The target is the molybdopterin synthase sulfur carrier subunit.

Target sequence: MIKVLFFASYRDRLGCDQLEVDAGVATVAALKEELAQRGELWKTILQDRKTLVAVNQVMTKDSASISDGDEVAFFPPVTGG

Starting antibody Fv, with VH and VL each numbered sequentially: VH: QVQLQESGPGLVKPSETLSLTCTVSGFSKSNYEFHWVRQAPGKGLEWLGVIFSVGITQYNTPFTSRLTISVDTSKNQFSLKLSSVTAADTAVYYCARLGGRPGSHWGQGTLVTVSS VL: EIVLTQSPDFQSVTPKEKVTITCRASQSVGNLLHWYQQKPDQSPKLLIKHASTLESGIPSRFSGSGSGTDFTLTINSLEAEDAATYYCQQDLESLWTFGQGTKLEIK

The two are predicted to dock like this:
Amino acid sequence: MIKVLFFASYRDRLGCDQLEVDAGVATVAALKEELAQRGELWKTILQDRKTLVAVNQVMTKDSASISDGDEVAFFPPVTGG
Amino acid sequence: QVQLQESGPGLVKPSETLSLTCTVSGFSKSNYEFHWVRQAPGKGLEWLGVIFSVGITQYNTPFTSRLTISVDTSKNQFSLKLSSVTAADTAVYYCARLGGRPGSHWGQGTLVTVSS
Amino acid sequence: EIVLTQSPDFQSVTPKEKVTITCRASQSVGNLLHWYQQKPDQSPKLLIKHASTLESGIPSRFSGSGSGTDFTLTINSLEAEDAATYYCQQDLESLWTFGQGTKLEIK
């Protein structure tokens, strides 16, 4: 199982702070595609190019590999101005 | 319920580093985010930054070169360091849990005065 | 940066009257707008979350409305204990911001 976390407004907008996904997804990009099927807001958040992702507490990108037992976190960007 | 309490020196000399600790009770170690907010005397609230449980910090733009927020999970504490302080940094400093679906919680606040 | 502008900055009010405070966002924040009350020498306290949801333990005379860019906090029958400064806050993005505050005083 892969543990998925949502922070800040993503947690509030989705009504979801965490969930688990079967370890059949091999990359962050694949995980995003699976989660996007939960609804339009999920698709909007996860397909936003500015969405930040961390795997096992390390900032990374959608091409990153993920495995059973990994923790994947999503949170909104910092626009800074 | 989560409770937060700020601690640290109330007086800091100009050009030195302001250092504060927030002690948290009822803290979940997974999926947290904690904020620092300050309020200069007679002024409004100013957001300083946040630490997320995944080790990511975000800082308000004016503070990016001077501010460090960190966590010590063994002590249930998170901290703020603000370097090169001036009198403009005199304020009440709050640690807070903002956002999230049980309501937000603020510490009691601690006044830090920057004066020689 | 999402700027929140409150109106008015200050208002002297009479008990039992209806009070309205506004918050305008520089860009849409959806419903991710929250209201806080801060009494003198106290920490802020959450009143309204997500534009219109009353926080547990908050009196029903407080209400919130709006979405997008224009938001309103209403106190329907003001009580003396409601003398405080009120702030709006957005958390749409990771750069959180507060409005400048609205101070209410009792006449």

Every structure and binding outcome here is a prediction drawn from a modeled interface, and none has been measured.

## Step 1: VH V54G and G100Y

The first replacements are VH V54G and G100Y, and predicted binding worsens relative to the starting design, our initial reference. In CDR-H2, VH Val54 rests against target Phe7, Gln57 and Phe75, whereas glycine only grazes Gln57. In CDR-H3, VH Tyr100 adds packing with target Arg11 and Asp17. Uncovering two aromatic rings may cost more than the tyrosine returns, although paired replacements leave the cause open. Neither is kept.

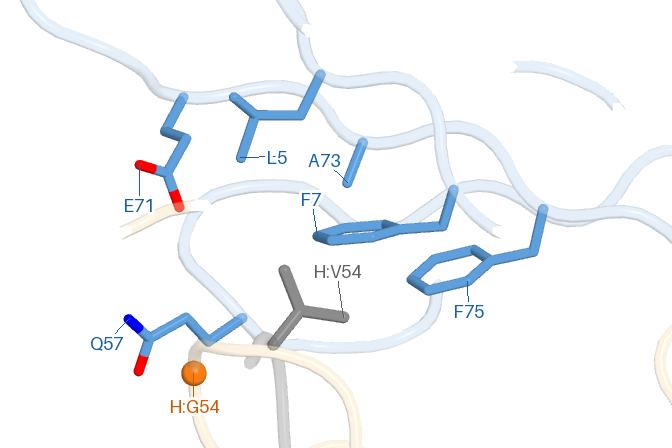
VH V54G near target Phe7, Gln57 and Phe75, with the old side chain gray, the new one orange and target residues blue. Here and below, any dashes link polar atoms that lie close in one sampled model; the description keeps to bonds found in a majority of the models.

## Step 2: VH R101W and VL E93S

The verdict on VH R101W with VL E93S is improved predicted binding. VH Arg101 in CDR-H3 hardly reaches target Asp12, but tryptophan lies against Arg11, Asp12 and Asp17 and makes a backbone hydrogen bond to Arg11. In CDR-L3, VL Ser93 gives up glutamate's hydrogen bond and packing with target Thr79. The broader CDR-H3 contact is a tempting explanation, but either replacement could be responsible. Both enter the reference.

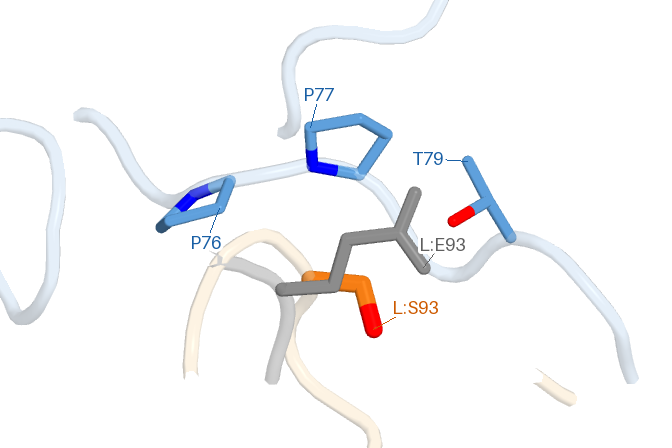
VL E93S beside target Pro76, Pro77 and Thr79.

## Step 3: VH Y32W and VL S94Y

With VH Y32W and VL S94Y, computed binding is far worse than the reference's. VL Ser94 hydrogen-bonds to the target backbone at Pro76 and Pro77, and tyrosine loses both bonds. In CDR-H1, VH Trp32 loses the packing that Tyr32 has with target Arg11. The binder also shifts on the target, suggesting that at least one larger side chain cannot be accommodated. Both are discarded.

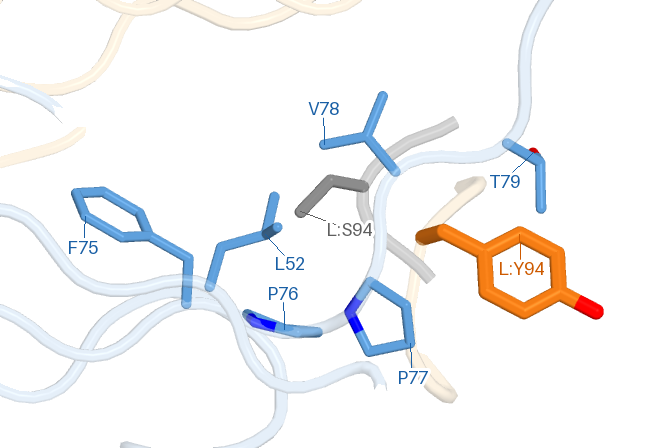
VL S94Y beside target Pro76, Pro77, Val78 and Thr79.

## Step 4: VH Y32R and VL S93L

Should the binder carry VH Y32R and VL S93L, its affinity is expected to hold about steady. VL Leu93 settles against target Pro77 and Thr79, which serine only brushes. Meanwhile, VH Arg32 gives up tyrosine's packing with target Arg11, and VH Trp101 loses its packing with target Asp17. These changes may cancel, or each may matter little. The reference stays.

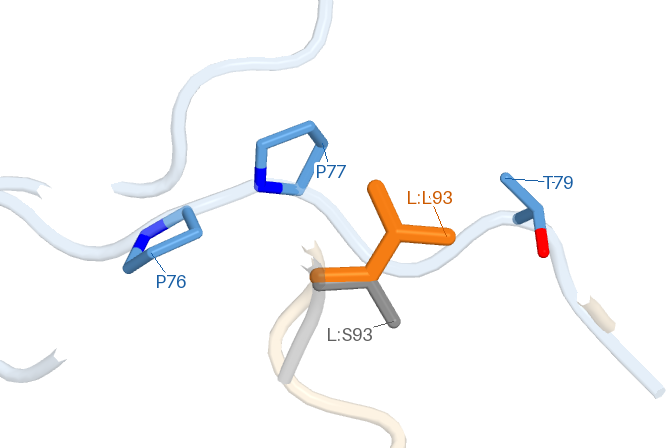
VL S93L near target Pro76, Pro77 and Thr79.

## Step 5: VH I56L and VL S93N

The modeled complex suggests that VH I56L with VL S93N loosens binding. VH Ile56 in CDR-H2 covers target Met59 and Phe75, while leucine covers Phe75 and Val78. VL Asn93 meets target Pro77, but the binder moves, and hydrogen bonds from VL Asp91 to target Ser9 and from VL Ser94 to target Pro76 disappear. Leucine and isoleucine differ only in branching, so shape may matter here, though the asparagine could also be responsible. Neither is retained.

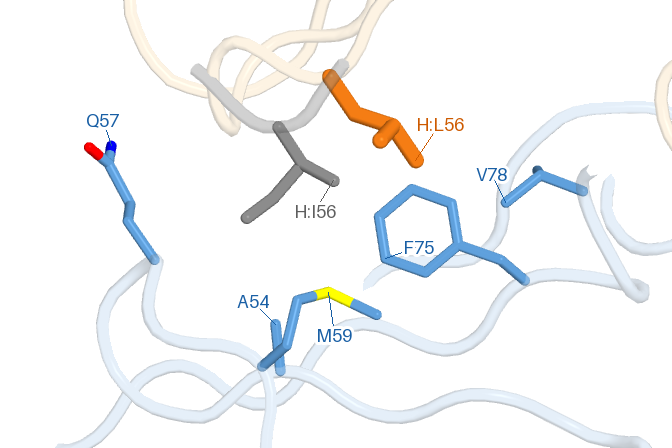
VH I56L among target Met59, Phe75 and Val78.

## Step 6: VL L95N and W96Y

Predicted binding by the VL L95N and W96Y variant trails that of the reference. In CDR-L3, VL Trp96 sits against target Ala8, which the smaller tyrosine only skims. VL Asn95 loses leucine's light contact with target Val78 and Thr79. Both replacements withdraw nonpolar surface, and new CDR-H3 backbone hydrogen bonds to target Arg11 and Asp12 apparently fail to compensate. The pair is dropped.

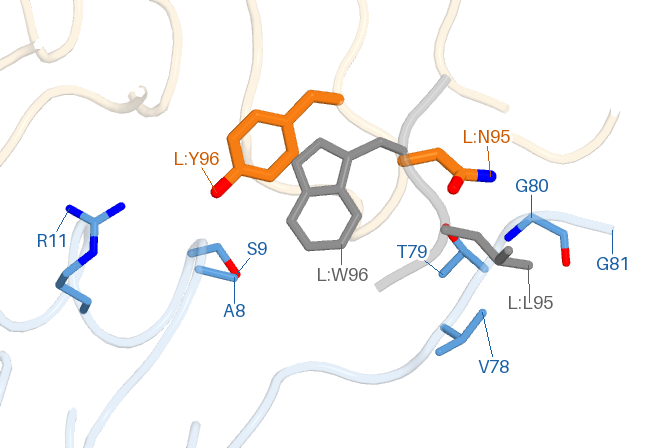
VL L95N and W96Y with target Ala8, Ser9, Arg11, Val78 and Thr79.

## Step 7: VL D91S

Here the replacement is VL D91S alone, and predicted binding worsens greatly. VL Asp91 in CDR-L3 lies near target Asp12, and serine exchanges that apparent repulsion for a hydrogen bond. However, the backbone bond from this position to target Ser9 disappears, along with both VL Ser94 bonds and the bond from VH Asn31 to the backbone of target Asp17. The aspartate seems to support a wider network worth more than the local charge relief, and it stays.

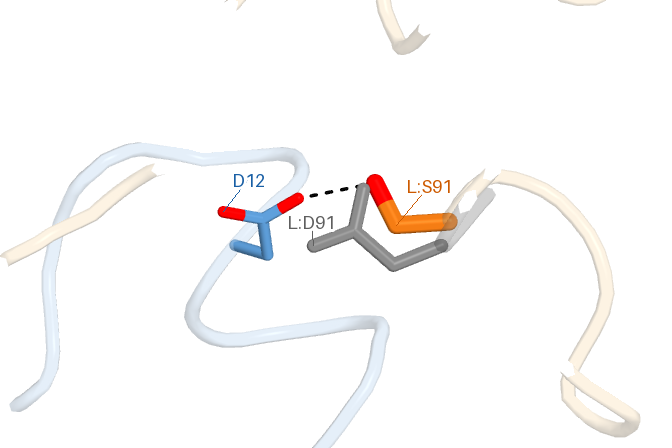
VL D91S near target Asp12, with the old binder overlaid on the new pose.

## Step 8: VH F52L and V54R

For VH F52L with V54R, the prediction is sharply reduced binding. In the reference, VH Phe52 and Val54 both press against target Phe7 and Phe75. The variant cannot be placed reliably on the target, so its contacts are unknown. Removing an aromatic ring while introducing a charge plausibly suits this hydrophobic patch poorly. Both replacements are set aside.

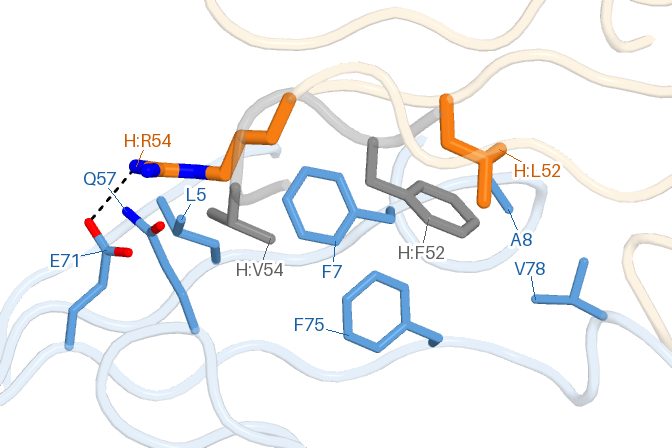
VH F52L and V54R with target Phe7, Gln57 and Phe75.

## Step 9: VH Q58F

With VH Q58F, computed binding is better than the reference's. Glutamine at this CDR-H2 position makes only glancing contact with target Leu52 and Val78. Phenylalanine nestles against both, as well as Met59 and Phe75, and VL Ser94 gains packing with target Val78. This single replacement earns the credit, probably because a nonpolar ring covers the hydrophobic surface better than a polar amide. It joins the reference.

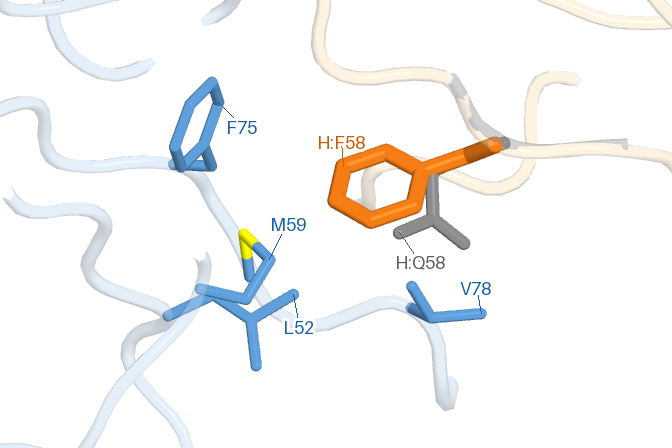
VH Q58F among target Leu52, Met59, Phe75 and Val78.

## Step 10: VL G30L and L92I

If the binder carries VL G30L and L92I, its affinity is predicted to rise. VL Gly30 in CDR-L1 has no persistent target contact, while leucine just reaches target Arg13. In CDR-L3, VL Ile92 keeps leucine's backbone hydrogen bond to target Ser9. Elsewhere, VH Trp101 loses packing with target Asp12. These contacts do not explain the gain. Both replacements are carried forward.

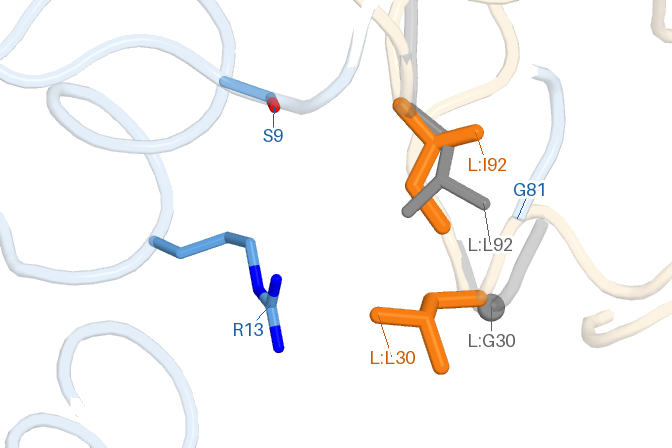
VL G30L and L92I with target Ser9, Arg13 and Gly81.

## Step 11: VH S53Y and VL L32N

Modeling suggests that VH S53Y with VL L32N weakens binding. VL Leu32 in CDR-L1 leans on target Ser9 and Arg13, and asparagine retains only faint contact with them. VH Tyr53 in CDR-H2 finds no lasting partner, whereas serine grazes target Phe7. Lost leucine packing is a plausible cause, since even polar target residues offer carbon surfaces to cover. The reference is unchanged.

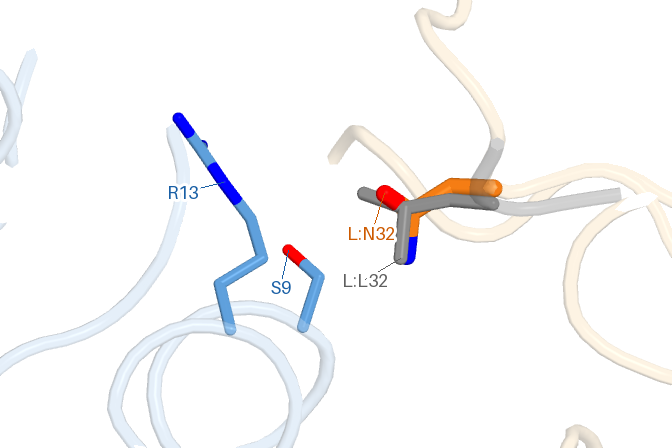
VL L32N beside target Ser9 and Arg13.

## Step 12: VH W101D

Predicted binding by the VH W101D variant resembles that of the reference. Tryptophan makes backbone hydrogen bonds to target Arg11 and Asp12 and lies against Arg11 and Asp17. Aspartate loses these and sits against the like-charged target Asp12. The contacts do not account for this tolerance, which cautions against crediting tryptophan's packing for step 2. VH Trp101 remains.

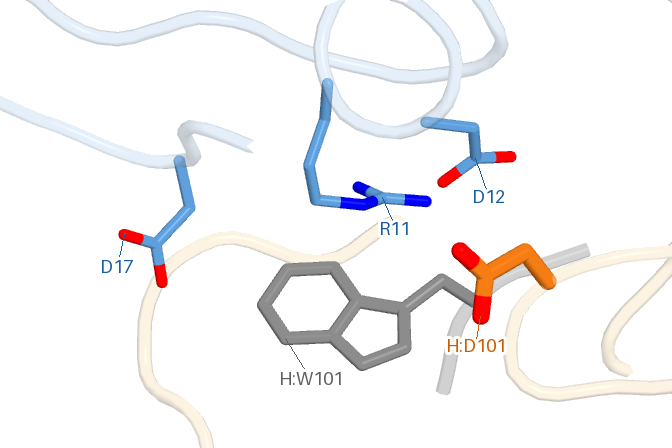
VH W101D near target Arg11, Asp12 and Asp17.

## Step 13: VH V54I

The replacement here is VH V54I, and predicted binding roughly holds. Like valine, isoleucine contacts target Phe7, but it trades Phe75 for Gln57. Packing also lapses between VH Ile56 and target Ala54, and between VL His50 and target Asp12. The position appears to accept a slightly larger branched hydrophobic residue without benefit, so valine stays.

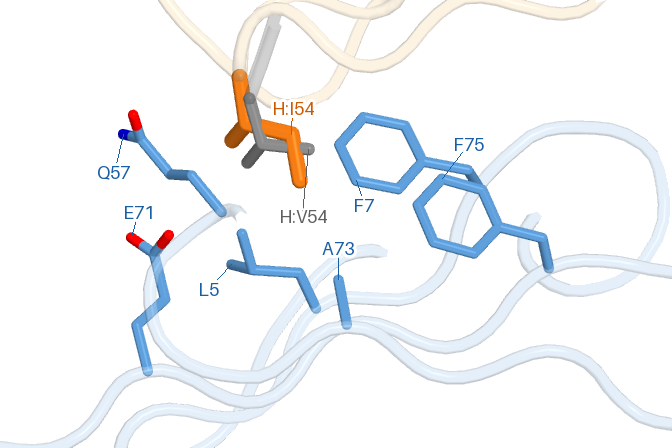
VH V54I near target Phe7, Gln57 and Phe75.

## Step 14: VL H50N and S93M

The computed verdict on VL H50N with S93M is reduced binding. VL His50 in CDR-L2 touches and hydrogen-bonds to target Asp12, while asparagine has no stable contact. VH Trp101 also loses its bonds to target Arg11 and Asp12 and its packing with Arg11. VL Met93 gains packing with target Pro77 and Thr79, much as leucine does in step 4, which makes the missing histidine the likelier cause. Neither is kept.

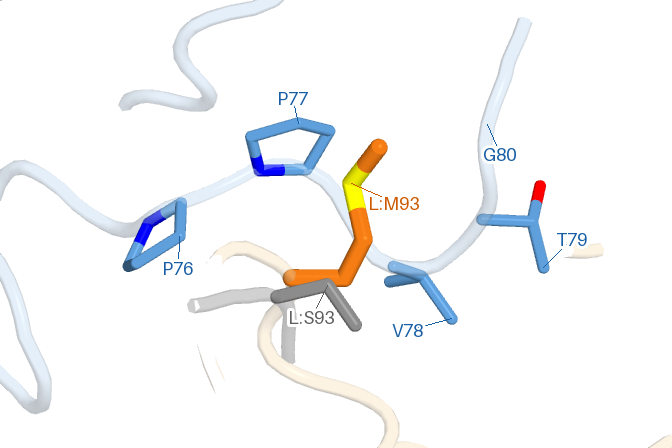
VL S93M beside target Pro77, Val78 and Thr79.

## Step 15: VL L95I

With VL L95I, modeled binding is about equal to the reference's. Both side chains rest on target Val78, suggesting that this contact accepts either branching pattern. The reference keeps leucine.

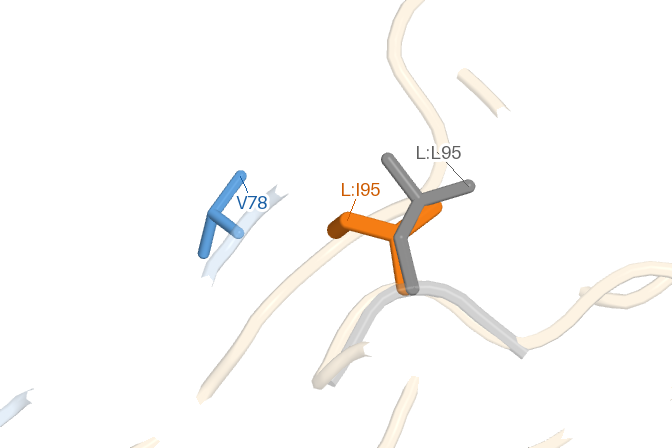
VL L95I beside target Val78.

## The resulting design

The best design is the reference set in step 10, carrying VH Q58F and R101W with VL G30L, L92I and E93S. It is predicted to bind far better than the starting design, and its interface is modeled with confidence.

Final sequence: VH: QVQLQESGPGLVKPSETLSLTCTVSGFSKSNYEFHWVRQAPGKGLEWLGVIFSVGITFYNTPFTSRLTISVDTSKNQFSLKLSSVTAADTAVYYCARLGGWPGSHWGQGTLVTVSS VL: EIVLTQSPDFQSVTPKEKVTITCRASQSVLNLLHWYQQKPDQSPKLLIKHASTLESGIPSRFSGSGSGTDFTLTINSLEAEDAATYYCQQDISSLWTFGQGTKLEIK

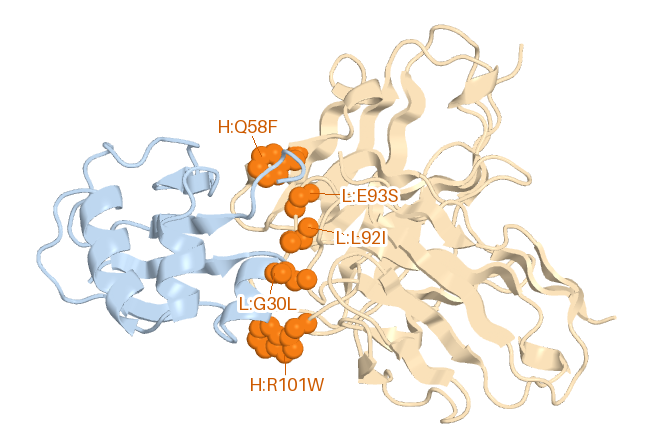
The whole final complex, with the target pale blue, the binder pale orange and side chains that differ from the start as orange spheres.

## What this target wants

The predictions favor hydrophobic cover from CDR-H2 over target Phe7, Leu52, Met59, Phe75 and Val78. That means aromatic rings at VH 52 and 58, valine or isoleucine at VH 54, and isoleucine at VH 56. Of these, only VH Phe58 has a gain demonstrated in isolation.

They also favor preserving the polar network: VL Asp91 bonding to target Ser9, VL His50 to target Asp12, and a small VL Ser94 to the target backbone at Pro76 and Pro77. VH Asn31 bonds to target Asp17 and VH Glu33 forms a salt bridge with target Arg11, though neither is varied. Nonpolar packing comes from VL Leu32, VL Trp96 and leucine or isoleucine at VL 95, while VH 101 accepts either tryptophan or aspartate.

The clearest change to avoid is VL D91S, despite the like charges it removes. With less certainty, because these replacements come in pairs, the predictions also disfavor glycine or arginine at VH 54, a bulky ring at VL 94, and asparagine at VL 32, 50 or 95.